The target was the flagella basal body P-ring formation protein FlgA from Pseudomonadaceae.

Target sequence: MNAKTTISRHFALETRRLLCAIALLCLCGAGNFARAENFTLPEQLIGVTQGFLEFTVEDYLATNQIDGRHDIQVKQLDPRLRMGACDKDLTATLESPRPVGRVTVRVRCEGSSPWTVFVPAQVQLFRNVVTVVRPLKRDAIVTEEDVAMRERDVSSLGQGFLASLDQAVGQKVVRQMVIDQVITPVALEQPQMIHKGDQVVIIARTGTLAVRMPGEAMSDGGFNEQIRVKNLNSQRVIKANVTGPGQVEVAM

Starting minibinder sequence: NEAIKIMKEITKNQMSDIRKYIMRLKKESGDGKVSGRIYEQQWELFKPLKKRLRALEELEKKLSQ

Predicted structure:
């Protein structure tokens, strides 16, 4: 009976000691408030910028459910830069539209002698992406041996990337790619599953009833593409969606 | 391997506590802005935790090979 209470009080005491240590560390940091400096130094601007970006990037990644690791490099400022000491806490805001890639942070003093400094930084975002490991020619079908997952900085990839091999394997190459190239979605397209003249199965569904009929494809089609199919029983041409190799369903 | 998983969880919880503190200050500020001093101070606490987590992830990767 008292063993659970004793363990709970010990755990609560350890939690209080941890919170007190955090509070004391914050007080030690706040103890630097009494610096009698005439200037805001470049090192302080860098520190504010680094802290602002670290939490801004983390919030951005979490909000958008983006996996990856990031690396923040605040650009070096002129070491002779001497902005006036600020009688208010400095503020930081993001000047760039996104906190990834090439970013600029606006650091402001809104005190009695206000000023603004724009601090440049580079934010790299590293993700595992699909890359080419054997050359791919136009119209080739991507195989598992052609691609691998590699970590790349995606912060500058304007045409995008693929996050899993499944998105590349089985796709058709639109333009040739070389070893180490990151595969972009626009470089791939779905191969055709049905070709004009193919004999196909037409499936018509109404509730729990499915009817299978023979048909002939009147055009090429990839998955989920609507194509014209001739019903070989009725000789009527109908519109159906491609659902697999040699298989279509009637659009309702 | 169990020890590594426990250390990762503790480190992630410490990082989460700092992040939650910043988010609370942003919400309470009225204009969504947090003092630059607080950003700088909290970064100094967060930085070693981030390095520790990366090191633990690398070790876990090596042990799974």
């Amino acid at each position: 009976m008292n063993a659970k209470t004793t363990i709970s009080r010990h755990f609560a005491l350890e939690t209080r000691r941890l919170l007190c240590a955090i509070a004391l560390l914050c007080l030690c940091g706040a103890g630097n408030f009494a610096r009698a400096e005439n200037f805001t130094l470049p090192e302080q601007l860098i520190g504010v910028t680094q802290g602002f970006l670290e939490f801004t990037v983390e919030d951005y990644l979490a909000t958008n459910q983006i996996d990856g690791r990031h690396d923040i490099q605040v650009k070096q400022l002129d070491p002779r830069l001497r902005m006036g000491a600020c009688d208010k806490d400095l503020t930081a805001t993001l000047e760039s539209p996104r906190p990834v890639g090439r970013v600029t942070v606006r650091v402001r003093c809104e005190g009695s002698s206000p000023w603004t400094v724009f601090v440049p930084a580079q934010v790299q975002l590293f993700r595992n992406v699909v890359t080419v490991v054997r050359p791919l020619k136009r119209d080739a079908i991507v195989t598992e041996e052609d691609v691998a997952m590699r970590e790349r900085d995606v912060s500058s990839l304007g045409q995008g990337f693929l996050a899993s091999l499944d998105q590349a394997v089985g796709q058709k190459v639109v333009r040739q790619m070389v070893i180490d190239q990151v595969i972009t979605p626009v470089a791939l397209e779905q191969p055709q599953m049905i070709h004009k003249g193919d004999q196909v199965v037409i499936i018509a569904r109404t509730g729990t009833l499915a009817v299978r009929m023979p048909g002939e494809a009147m055009s090429d089609g990839g998955f989920n593409e609507q194509i014209r199919v001739k019903n070989l029983n009725s000789q009527r041409v109908i519109k159906a969606n491609v659902t697999g190799p040699g298989q279509v369903e009637v659009a309702m | 391997n169990e020890a590594i998983k426990i250390m990762k969880e503790i480190t992630k919880n410490q990082m989460s506590d700092i992040r939650k503190y910043i988010m609370r200050l942003k919400k309470e500020s009225g204009d969504g802005k947090v003092s630059g001093r607080i950003y700088e101070q909290q970064w100094e606490l967060f930085k070693p935790l981030k390095k520790r987590l990366r090191a633990l992830e690398e070790l876990e990767k090596k042990l799974s090979q």

All structures and binding effects described here were predicted by computation, and none was measured.

The first design combined R19L and E40D. In the starting binder, the initial reference, Arg19 of helix 1 formed a salt bridge with target Glu58, and Glu40 of helix 2 lay against target Gly47. Scored against the reference, the variant was predicted to bind better. Leu19 still touched Glu58 and Asp40 still touched Gly47, while binder Phe46 moved from target Glu54 to Glu58 and binder Arg54 gained a hydrogen bond to the backbone of target His70. The salt bridge thus seemed dispensable, and both edits entered the reference.

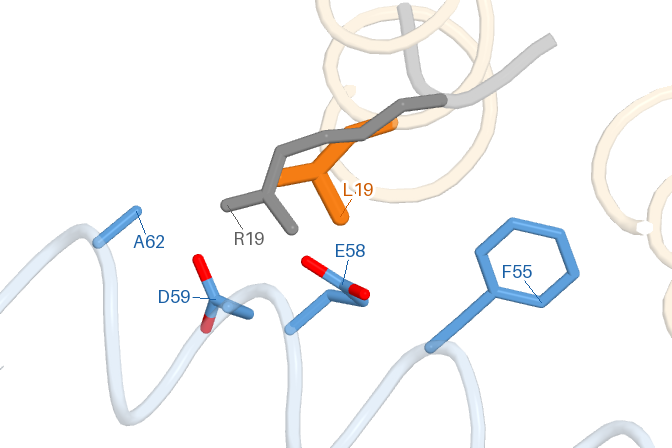
R19L near target Phe55, Glu58 and Asp59, with the old side chain gray, the new one orange and target residues blue. These views use one predicted model apiece and draw its polar contacts as dashes; the text counts only contacts that most of the models share.

The edits I22M and R54Q altered Ile22, which rested on target Phe55, and Arg54, which bonded to target His70 and paired with Asp71. With these edits, predicted binding came out weaker than for the reference. Met22 still reached Phe55, but Gln54 had no lasting partner, suggesting that the arginine was useful despite the like charge of target Arg69 nearby.

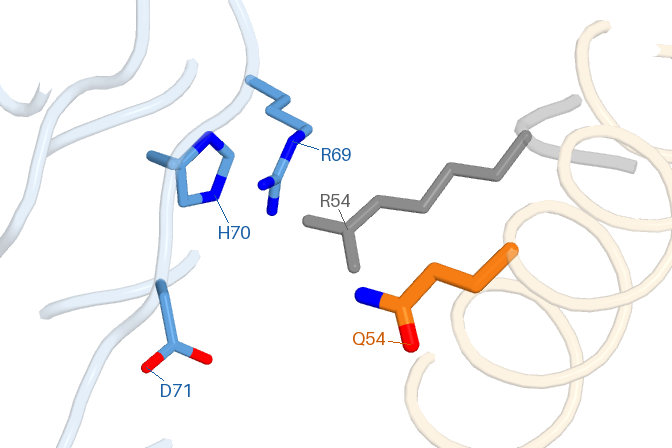
R54Q beside target Arg69, His70 and Asp71.

In helix 2, R37N replaced an arginine paired with target Asp89, and D40Y replaced the aspartate against target Gly47. The edits were predicted to leave the binder about as potent as the reference and were not kept. Asn37 only grazed Asp89, Tyr40 stayed on Gly47, and binder Arg54 lost its hydrogen bond. Renewed contact between binder Phe46 and target Glu54 may have offset the losses.

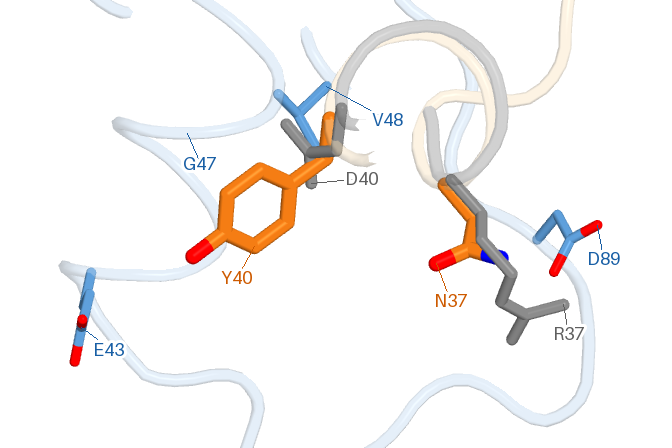
R37N and D40Y with target Gly47, Val48 and Asp89.

The next design paired V34A, at a loop residue skimming target Leu90 and Thr91, with K50G, at a helix 2 lysine that formed a salt bridge with target Glu54 and a hydrogen bond with His70. Following these edits, the binder was expected to bind far more weakly. It could not be placed reliably on the target. Glycine offers no charge and tends to destabilize helices, either of which may have mattered.

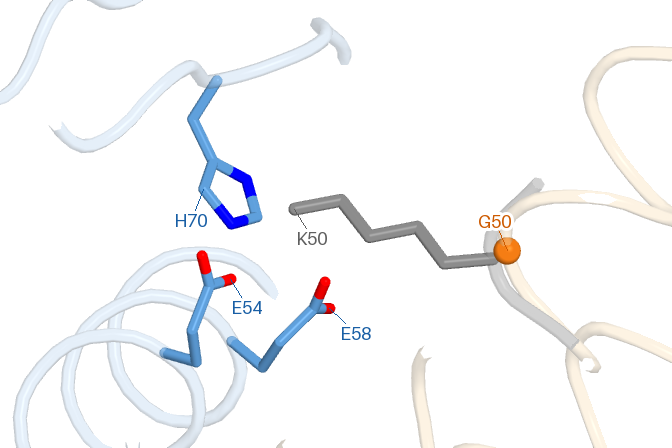
K50G laid onto the reference pose, near target Glu54, Glu58 and His70.

The edit I22V shortened a side chain on target Phe55, while K33I replaced a loop lysine that lay across target Thr91 and Thr93 and paired with Glu110. When this variant was compared with the reference, its modelled binding was judged better. Val22 retained Phe55, and Ile33 retained both threonines without the salt bridge. A branched nonpolar residue may suit their methyl groups, although neither edit was isolated. Both were carried forward.

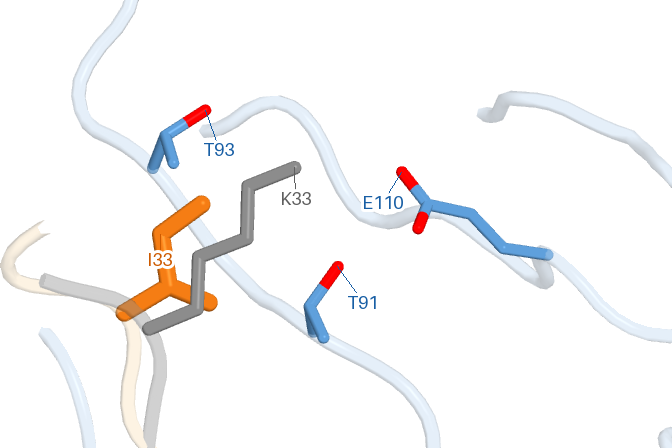
K33I with target Thr91, Thr93 and Glu110.

The edits G36M and D40Q changed Gly36, whose backbone hydrogen-bonded to that of target Leu90 at the start of binder helix 2, and Asp40, by now only brushing target Gly47. With them, computed binding came out much weaker than for the reference. Met36 kept the bond and met several target residues, including Val48, Phe52 and Val107. Gln40 also touched Val48, while binder Arg54 lost its salt bridge. The added contacts may have reflected crowding where glycine had allowed a close approach.

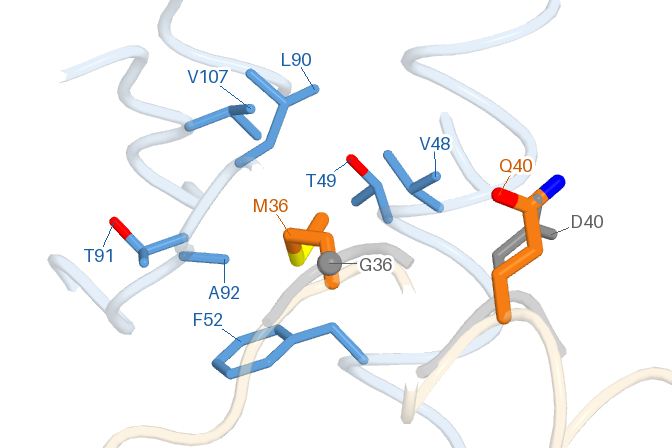
G36M and D40Q among target Val48, Phe52, Leu90 and Val107.

Another design joined V22A, at the valine on target Phe55, with K50R, at the lysine engaging target Glu54 and His70. The pair was predicted to render the binder far less potent than the reference. No dependable arrangement emerged, so contacts could not explain the result. Alanine may have covered Phe55 poorly, and arginine may have fitted the lysine's site badly.

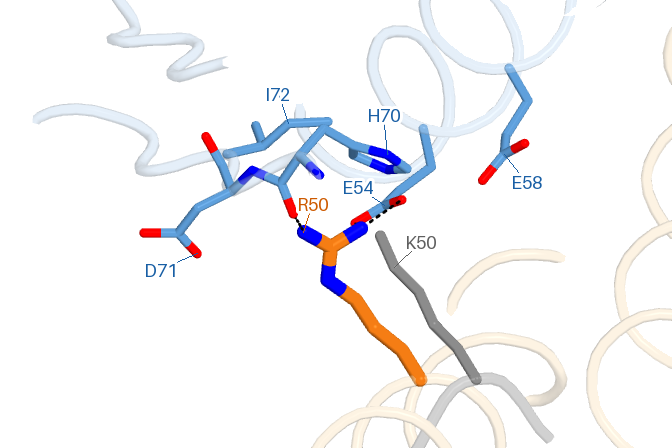
K50R near target Glu54, Glu58 and His70.

The edits I33H and R54Q replaced the loop isoleucine on target Thr91 and Thr93 and the arginine bonded to target His70 and Asp71. Following them, the binder was expected to bind much more weakly. His33 still met both threonines, whereas Gln54 again made no persistent contact. Both designs containing R54Q had lost ground, implicating that edit, though the more polar histidine may have contributed.

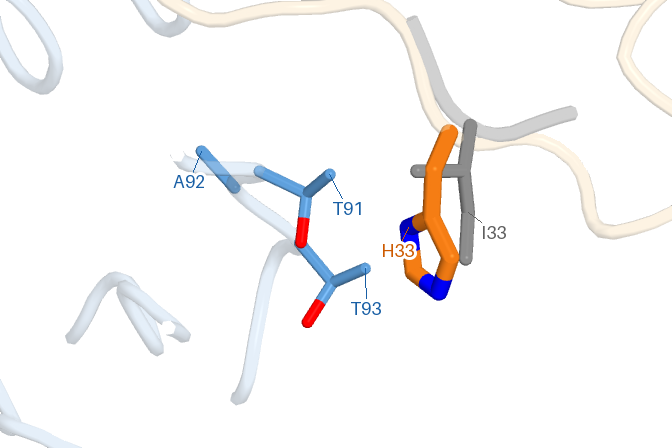
I33H against target Thr91, Ala92 and Thr93.

The single edit W43Y replaced a helix 2 tryptophan lying over target Gln50, Gly51 and Glu54. Scored against the reference, its predicted binding was judged better. Tyr43 preserved those contacts and added a hydrogen bond to Gln50. The smaller ring probably sufficed to cover the surface at Gly51 while offering a polar group to its neighbour. This design became the reference.

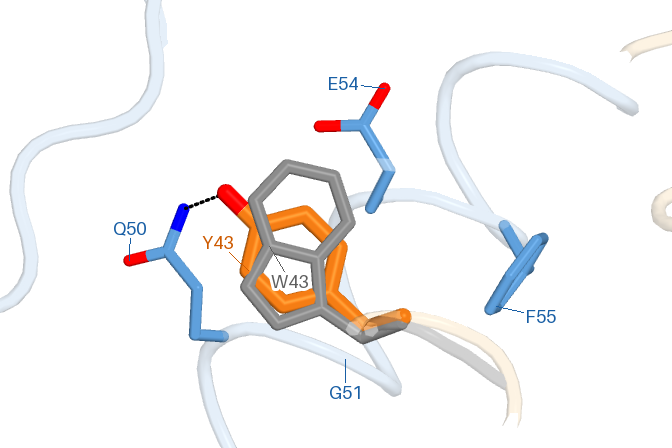
W43Y over target Gln50, Gly51 and Glu54.

Next, M23Q altered a helix 1 methionine touching target Phe55 and Asp59, and K50R altered the lysine held by target Glu54 and His70. With these edits, modelled binding came out weaker than for the reference. Gln23 kept only Phe55, and Arg50 kept the salt bridge but no hydrogen bonds to His70. The binder shifted, taking its Ile18 and Gln42 off Phe55, which plausibly added to the cost.

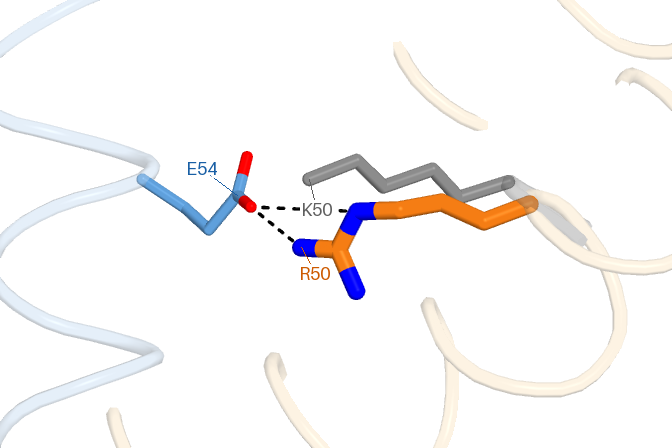
K50R beside target Glu54, with the old binder laid onto the new pose.

The edit K20N changed a helix 1 lysine that had no stable contact with the target. It was predicted to leave the binder about as potent as the reference. Asn20 found no partner either, presumably because the position lay outside the interface, and the edit was not retained.

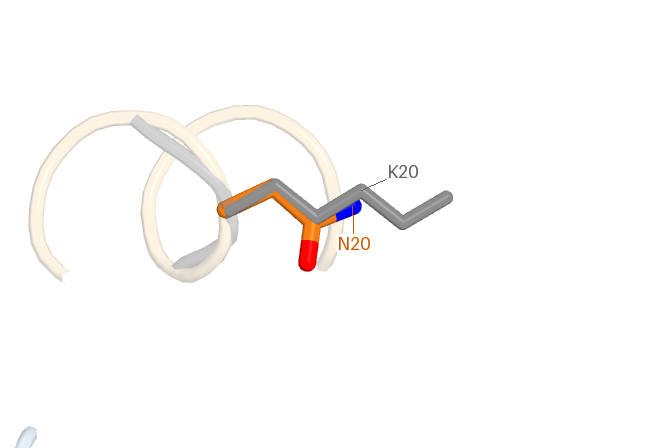
K20N, with no target residue near enough to be drawn.

The edits I18R and Y39R replaced Ile18 of helix 1, on target Phe55, and Tyr39 of helix 2, which covered target Gly51, Phe52 and Phe55. Following them, the binder was expected to bind far more weakly. Its position on the target became uncertain. Charged side chains were probably ill suited to this nonpolar patch, although their separate effects were unresolved.

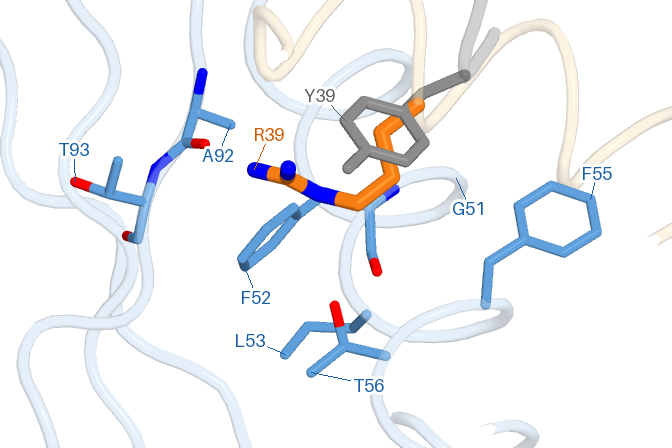
Y39R laid onto the reference pose, among target Gly51, Phe52 and Phe55.

On its own, K50H replaced the lysine that paired with target Glu54 and hydrogen-bonded to both the backbone and side chain of His70. Set against the reference, the variant's computed binding was judged far worse. His50 made only glancing contact with target Glu54, Glu58 and His70, and binder Arg54 lost its salt bridge to target Asp71. Being shorter and mostly neutral, histidine probably lacked the necessary reach and charge.

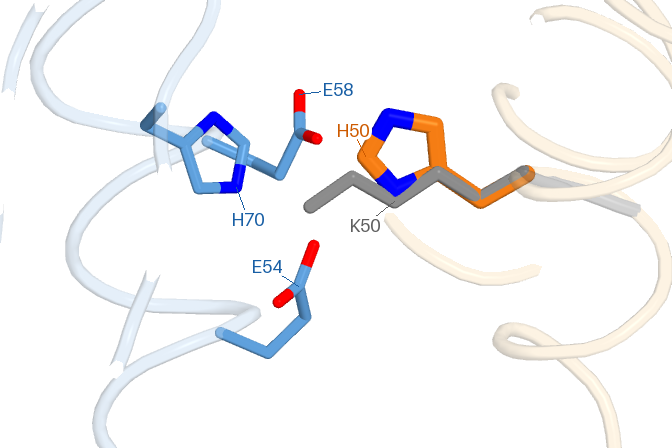
K50H near target Glu54, Glu58 and His70, with the old binder laid onto the new pose.

The edit F46K replaced the helix 2 ring that rested against target Glu54, Phe55 and Glu58. With it, predicted binding came out much weaker than for the reference. Lys46 formed a salt bridge with Glu58, but the binder moved, and its Ile18, Met23 and Lys50 each lost some packing. An ion pair apparently could not substitute for the broad aromatic surface.

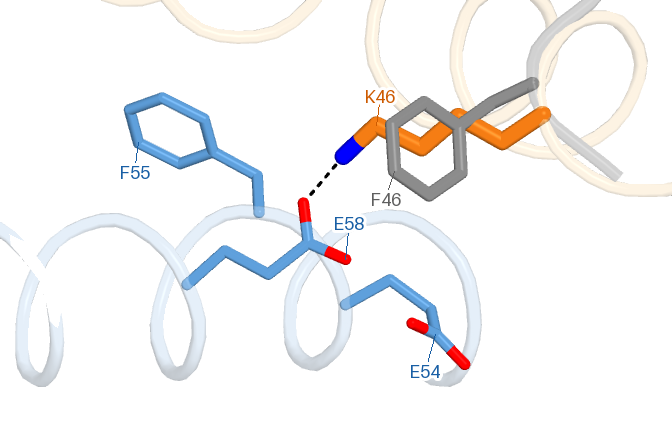
F46K near target Glu54, Phe55 and Glu58, with the old binder laid onto the new pose.

The edits F46I and K50L changed that same phenylalanine and the lysine linking target Glu54 and His70. Together they were predicted to render the binder far less potent than the reference. No trustworthy bound structure resulted. Leucine cannot make the lysine's polar bonds and isoleucine lacks a flat ring, so hydrophobicity alone seemed insufficient here.

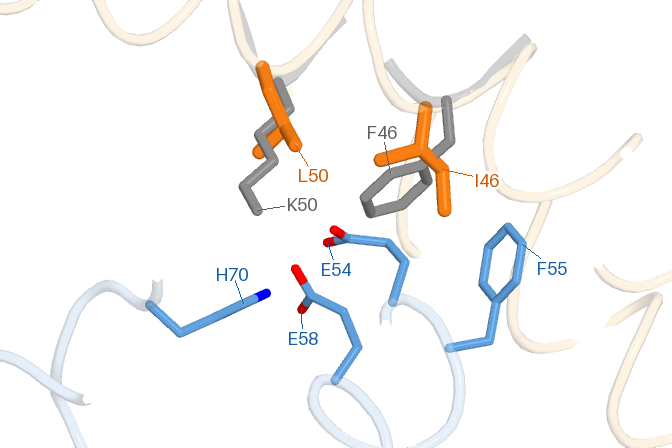
K50L and F46I laid onto the reference pose, near target Glu54, Phe55, Glu58 and His70.

Another design combined T11V, at a helix 1 residue without a regular target partner, and Q42F, at a helix 2 glutamine on target Phe55. Following these edits, the binder was expected to bind more weakly. Phe42 touched target Glu54 and Phe55, and in a shifted pose binder Val11 and its helix met target Phe11, Leu18 and Ile22. Binder Ile18 and Phe46 both left Phe55, suggesting that the new contacts displaced more useful ones.

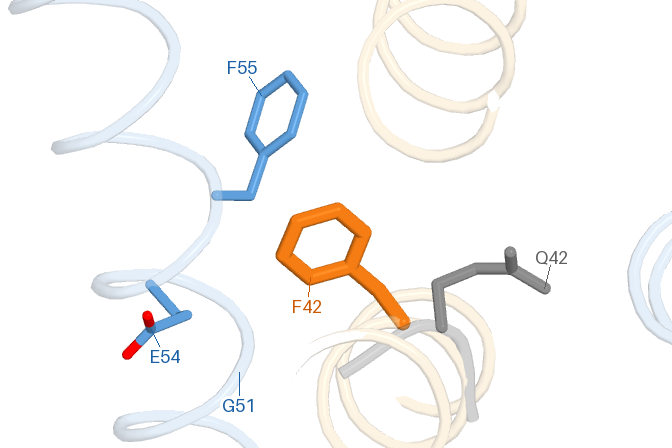
Q42F near target Gly51, Glu54 and Phe55, with the old binder laid onto the new pose.

The edit K50R was then made alone, at the lysine bonded to target Glu54 and His70. Scored against the reference, its predicted binding was judged worse. Arg50 scarcely reached either partner, and the binder shifted, separating its Ile18 and Gln42 from target Phe55 and its Ile33 from target Thr93. Since the charge was conserved, the shape of lysine probably mattered too.

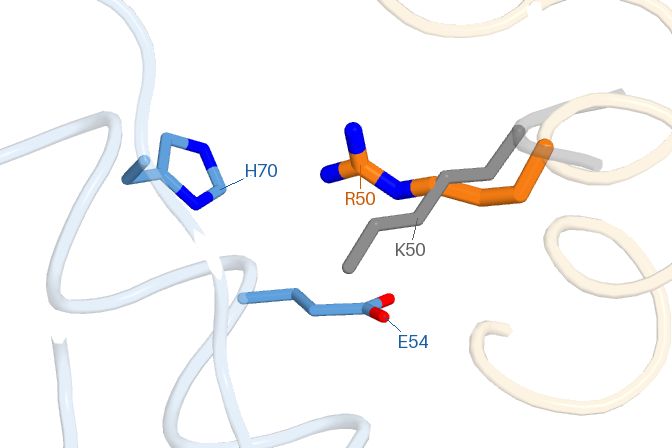
K50R near target Glu54 and His70, with the old binder laid onto the new pose.

The best design overall carried R19L, I22V, K33I, E40D and W43Y. It was predicted to bind far better than the starting binder, through a confidently modelled interface.

Final sequence: NEAIKIMKEITKNQMSDILKYVMRLKKESGDGIVSGRIYDQQYELFKPLKKRLRALEELEKKLSQ

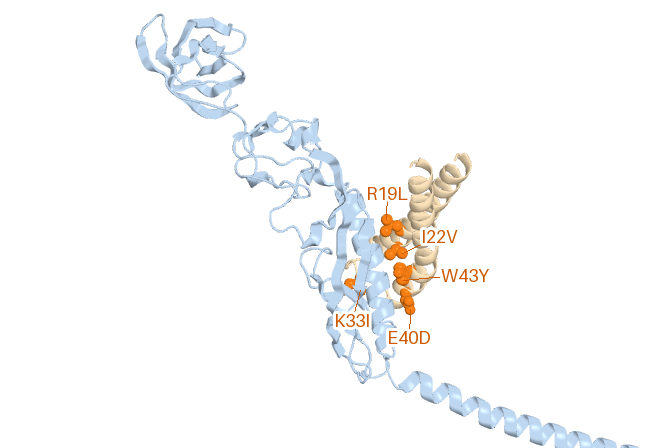
The final complex, with the target pale blue, the binder pale orange and the side chains that differ from the start as orange spheres.

Taken together, the predictions favored a largely nonpolar cover for target Phe55, supplied by binder Ile18, Leu19, Val22 and Met23 with Tyr39, Gln42 and Phe46. Single edits gave the clearest preferences in the binder: phenylalanine over lysine at 46, tyrosine over tryptophan at 43, and lysine over histidine or arginine at 50, facing target Glu54 and His70. Paired edits more tentatively favored binder Arg54 beside target His70 and Asp71, binder Gly36 against target Leu90, and binder Ile33 over target Thr91 and Thr93. Binder position 20, and apparently 37 and 40, tolerated change. The predictions argued against positive charge around target Phe55, added bulk at binder positions 36 and 42, and every tested replacement of binder Lys50.